An arginine on a loop of the target, a DUF190 domain-containing protein, stands out in a site that also includes an acidic patch and several phenylalanines. The binder is an antibody Fv. All structures and effects on binding are computed, not measured.

Target: MRGFLVIFFTQQSRRHQGKMLGDWIVDLAKEMGLRGATLSTGIEGFGHTGRLHSSHFFEFADQPTEIRMAITEDESDRLFKRLEAEDFSVFFIKTPIEMGSVGKNTNGPHSA

Starting design: VH: QITLKESGPTLVKPTQTLTLTCTVSGFSLKYNRIHWIRQPPGKALEWLGVIKPLGTKKYNAAFMSRLTITKDNSKNQVVLTMNNMDPVDTATYYCARLSDFHDGFAYWGQGTLVTVSS VL: DIQMTQSPSSLSASVGDRVTITCKASQDISMELAWYQQKPGKAPKLLIYDADNLATGVPDRFSGSGYGTDFTFTISSLQPEDIATYFCQQDYNLPRTFGQGTKLEIK

The prefixes H: and L: mark the binder's heavy and light chains, and unprefixed residues belong to the target. Numbering is sequential along each chain. Each replacement is made in, and compared with, the reference: the best design so far.

## Trial 1: H:K52→I

In CDR-H2, H:K52 lies against E84, hydrogen-bonds to its backbone and forms a salt bridge with D87. Given isoleucine here, predicted binding drops sharply. The variant cannot be placed reliably on the target, probably because a short hydrocarbon side chain supplies neither polar interaction.

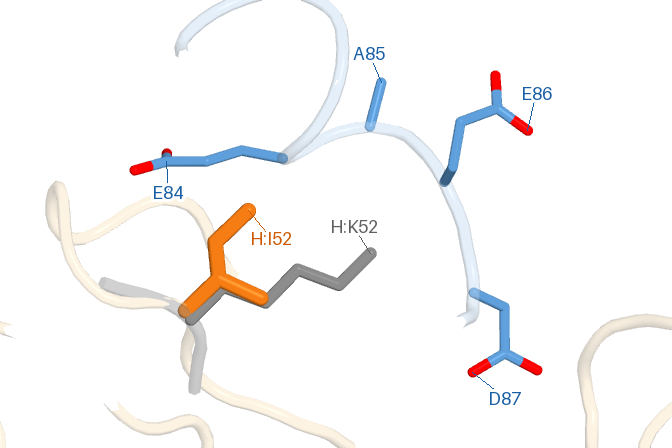
H:K52→I beside E84, E86 and D87, with the old side chain gray, the new one orange and target residues blue. In every panel, a dashed line is a polar contact in that particular model; the text goes by what most predictions agree on, which may be fewer bonds.

## Trial 2: L:D91→Y

L:D91 in CDR-L3 has no consistent target contact. With tyrosine, modelled binding comes out stronger, and this variant becomes the reference. The tyrosine only grazes D87, but L:E32 now meets H16 and L:N93 hydrogen-bonds to Q17, while L:R96 loses its bond to the D87 backbone. Removing a negative charge near D87 may help the light chain settle.

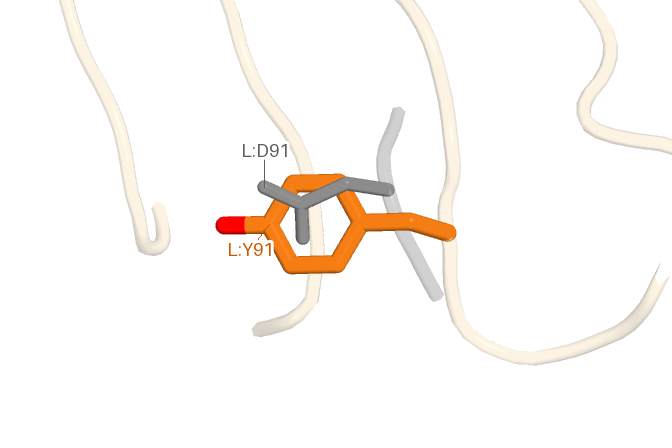
L:D91→Y, with no target residue near enough to be drawn.

## Trial 3: H:T56→W

H:T56 in CDR-H2 rests against the helical residue E84. For predicted binding, tryptophan is detrimental. It keeps only marginal contact with E84, suggesting that the large ring fits this spot less well than a small polar group.

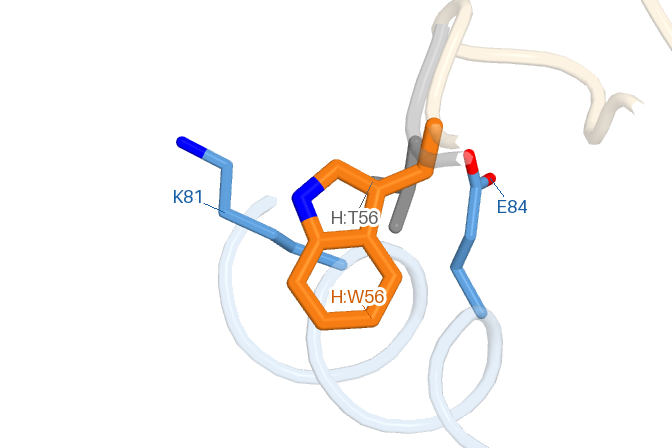
H:T56→W beside K81 and E84.

## Trial 4: H:Y31→F

H:Y31 in CDR-H1 lies against the strand residue F92. In the calculation, phenylalanine seems binding-neutral. It preserves the F92 contact, so the hydroxyl appears dispensable. The reference keeps tyrosine.

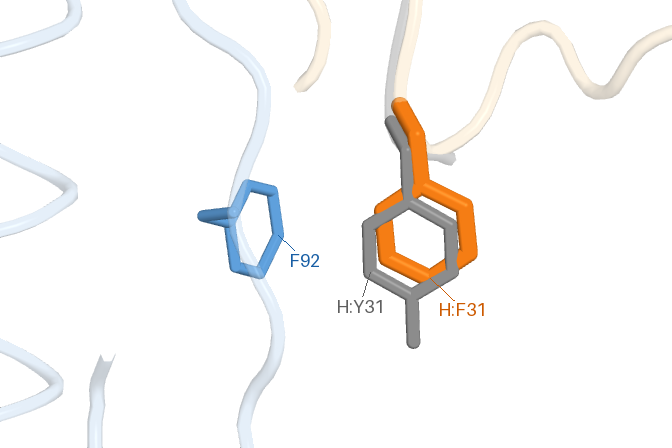
H:Y31→F next to F92.

## Trial 5: H:S99→H

H:S99 in CDR-H3 hydrogen-bonds to S89 through its own backbone. With histidine, predicted affinity is neither gained nor lost. Contact with H48 takes the place of that bond, and H:L54 loses touch with K81. These changes may roughly cancel, and serine stays.

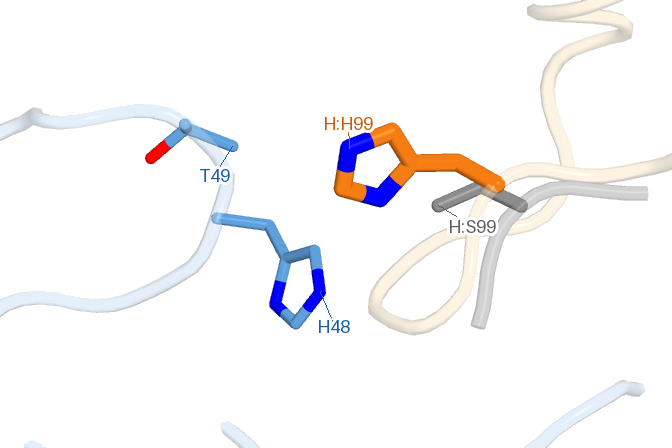
H:S99→H with H48 and T49.

## Trial 6: L:S30→L

L:S30 in CDR-L1 lightly brushes R15 and G18. The leucine variant is predicted to associate far less readily than the reference. No dependable bound arrangement emerges. The faint original contacts do not explain so large an effect, although leucine may crowd this target loop.

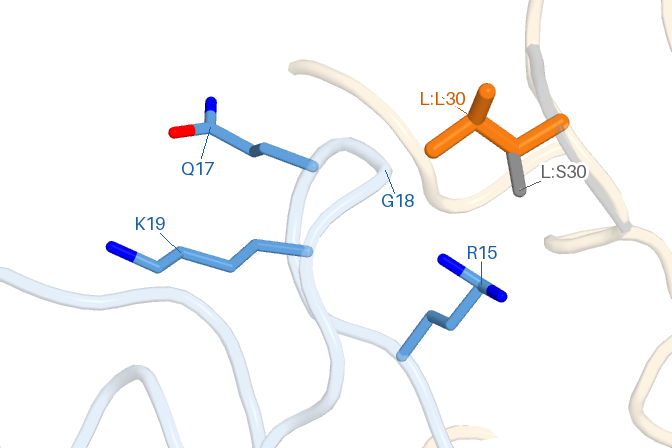
L:S30→L, overlaid on the reference pose, near R15, Q17, G18 and K19.

## Trial 7: L:L54→V

L:L54 in CDR-L2 makes no lasting contact with the target. Given valine, computed binding stays level. Valine does not engage the target either, which probably explains the indifference. Leucine is retained.

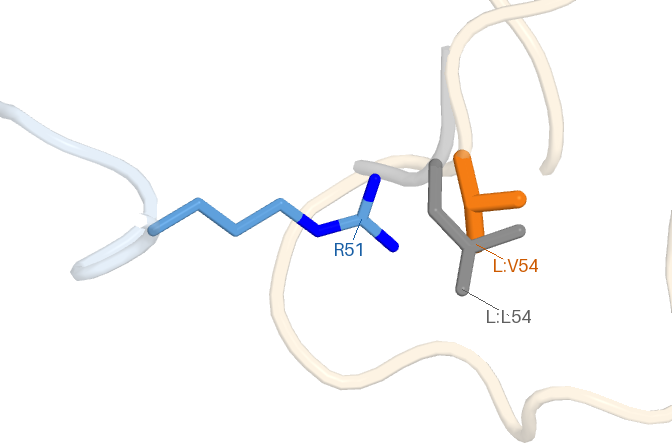
L:L54→V with R51.

## Trial 8: L:Y92→P

L:Y92 in CDR-L3 sits against Q17. With proline, predicted binding comes out weaker than for the reference. That contact disappears, L:E32 lets go of H16 and the Q17 backbone, and H:L98 leaves S89. New salt bridges from H:K52 and H:K58 to D87, and a bond from H:K52 to the E86 backbone, apparently do not compensate. Besides removing the aromatic ring, proline may reshape the loop.

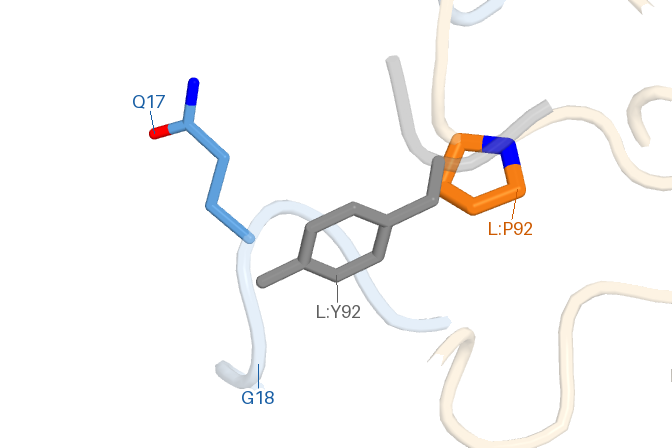
L:Y92→P beside Q17 and G18.

## Trial 9: L:L54→Q

This trial puts a polar amide at L:L54, where leucine has no regular target partner. For modelled binding, the replacement is neutral and is not kept. Glutamine also finds no partner, though H:K52 gains a bond to the A85 backbone. As with valine, the position appears to lie outside the working interface.

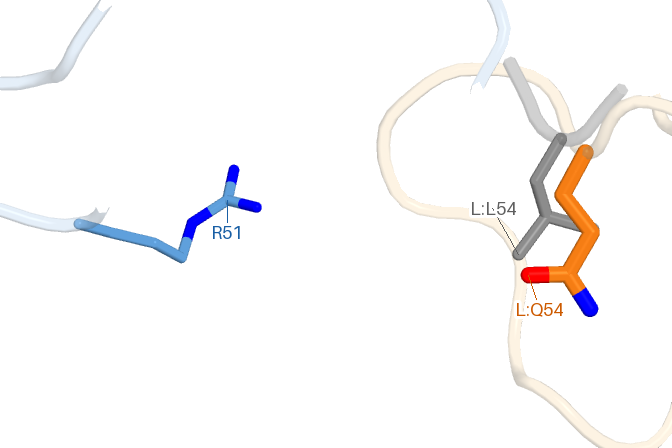
L:L54→Q with R51.

## Trial 10: L:Y92→D

Aspartate replaces the L:Y92 ring that rests on Q17. In the calculation, this seems to hurt binding severely, and the complex has no reliable geometry. Both aspartate and proline remove a broad packing surface, the likely shared cost. Added negative charge may make matters worse here.

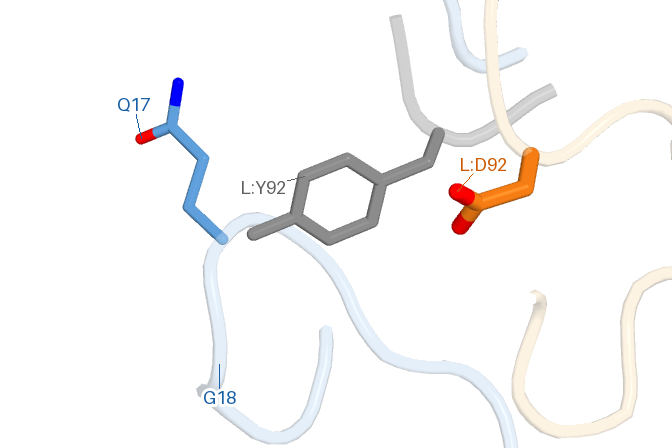
L:Y92→D beside Q17 and G18.

## Trial 11: H:D103→R

H:D103 in CDR-H3 forms a salt bridge with R14, contacts F88 and hydrogen-bonds to the S89 backbone. As a result of the change to arginine, much predicted affinity is lost. The variant's placement becomes uncertain. A longer, positive side chain would probably repel R14 and disrupt a link between two target loops.

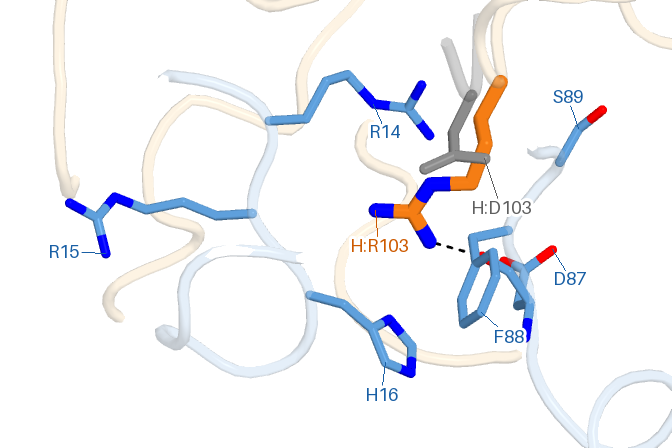
H:D103→R among R14, H16, D87, F88 and S89.

## Trial 12: H:K52→R

In the current reference, H:K52 contacts E84 and hydrogen-bonds to its backbone. The arginine variant is expected to associate about as readily as the reference, so lysine stays. Arginine extends both kinds of contact to A85, but H:D100 loses its packing and backbone bond with F91, and H:R33 its bond to the L83 backbone. Set beside isoleucine, this suggests that a long, positive hydrogen-bond donor suits the acidic patch.

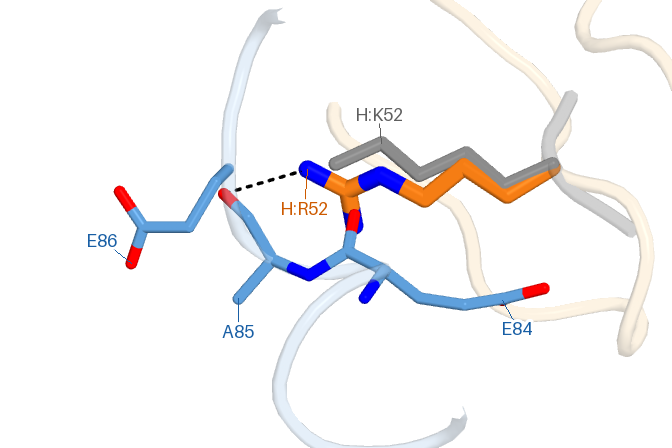
H:K52→R near E84, A85 and E86.

## Trial 13: H:L54→K

H:L54 in CDR-H2 nestles against K81 and E84, and its backbone hydrogen-bonds to E84. Given lysine, predicted binding drops. Lysine keeps the E84 contacts but trades K81 for F80, while H:K52 gains a bond to the A85 backbone. Repulsion from K81 may make it a poorer fit than leucine on this helix.

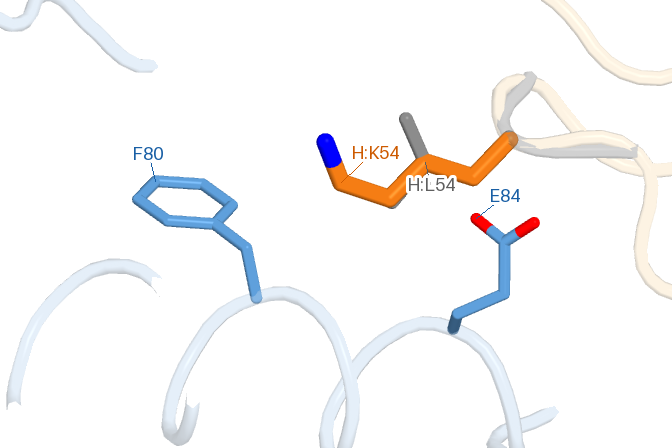
H:L54→K near F80 and E84, with the reference overlaid on the variant's pose.

## Trial 14: L:N53→K

L:N53 in CDR-L2 only just reaches R51. With lysine, computed binding comes out stronger, and the replacement joins L:D91→Y in the reference. Lysine hydrogen-bonds to S13 and lies against D62. Elsewhere, L:E32 gains contact with R15 and H:K52 bonds to the A85 backbone. Greater reach and a positive charge near the acidic D62 plausibly account for the gain.

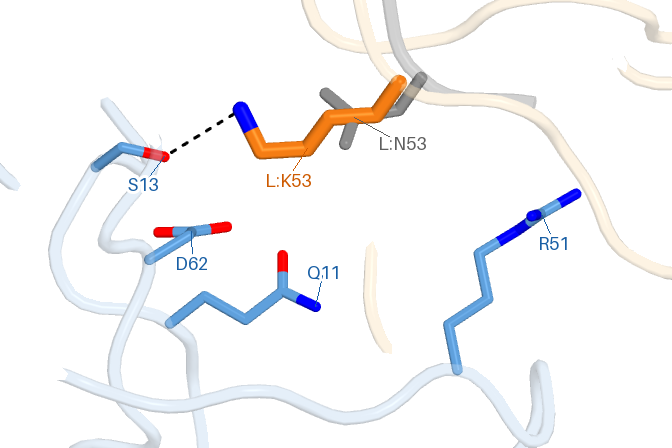
L:N53→K among Q11, S13, R51 and D62.

## Trial 15: H:R33→Q

H:R33 in CDR-H1 hydrogen-bonds to the backbones of L83 and E86. For predicted binding, glutamine is highly beneficial, and this variant becomes the reference. Glutamine bonds to the F88 backbone instead. H:K52 shifts a backbone bond from A85 to E86, H:L54 adds contact with F80, and H:T56 bonds to K81. The shorter, neutral side chain may let CDR-H2 sit more closely on the helix.

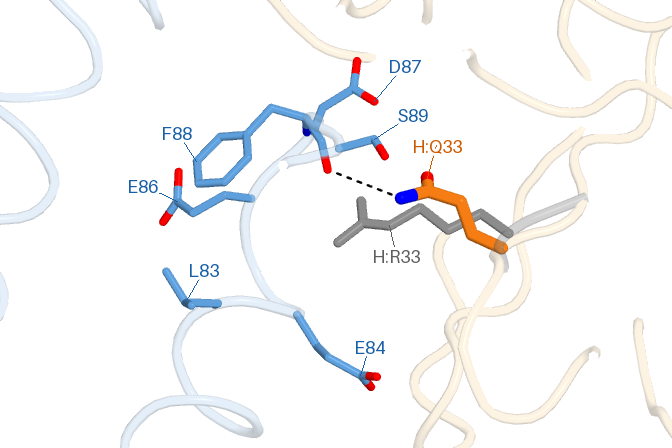
H:R33→Q with L83, E86, D87 and F88.

## Trial 16: H:L98→V

H:L98 in CDR-H3 leans on S89. In the calculation, valine seems binding-neutral and is not adopted. It scarcely reaches S89, and H:K52 loses its bond to the E84 backbone. Close packing at this position may therefore contribute little.

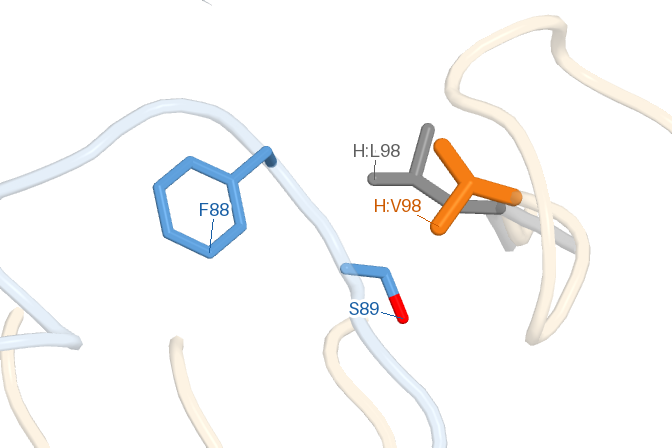
H:L98→V beside F88 and S89.

## Final design and target preferences

The best design overall carries L:D91→Y/L:N53→K/H:R33→Q. It is predicted to bind far better than the starting design, and its interface is modelled with confidence.

Final design: VH: QITLKESGPTLVKPTQTLTLTCTVSGFSLKYNQIHWIRQPPGKALEWLGVIKPLGTKKYNAAFMSRLTITKDNSKNQVVLTMNNMDPVDTATYYCARLSDFHDGFAYWGQGTLVTVSS VL: DIQMTQSPSSLSASVGDRVTITCKASQDISMELAWYQQKPGKAPKLLIYDADKLATGVPDRFSGSGYGTDFTFTISSLQPEDIATYFCQQYYNLPRTFGQGTKLEIK

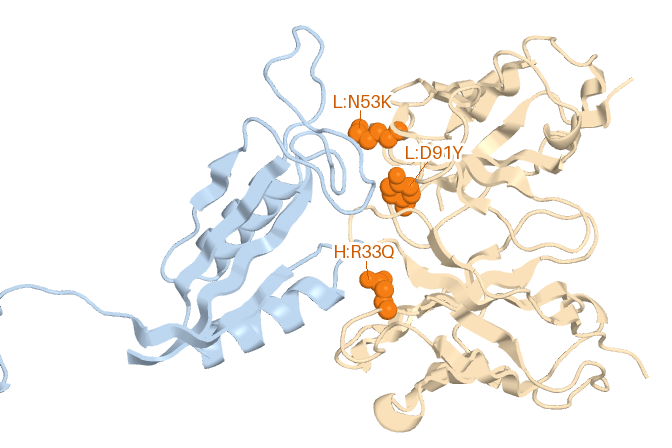
The final complex, with the target pale blue, the binder pale orange and the side chains of L:D91→Y/L:N53→K/H:R33→Q as orange spheres.

At the centre of the site, the predictions favor an acidic H:D103 facing R14, with neighbouring CDR-H3 residues along S89 and F91. At the helix and adjoining acidic loop, they favor a long positive side chain at H:52, leucine over lysine at H:54 and a small polar residue at H:56. Positive charge is not preferred throughout this patch, since at H:33 a neutral amide bonded to the F88 backbone does much better than arginine. Either tyrosine or phenylalanine at H:31 serves against F92.

On the light chain, the predictions favor tyrosine at L:92 against Q17, tyrosine over aspartate at L:91, lysine at L:53 toward S13 and D62, and a small serine at L:30. H:98, H:99 and L:54 tolerate the replacements tried. The changes most to avoid, by predicted binding, are charge reversal at H:103, a short hydrophobic residue at H:52, added hydrophobic bulk at L:30 and loss of the aromatic ring at L:92, especially to an acid.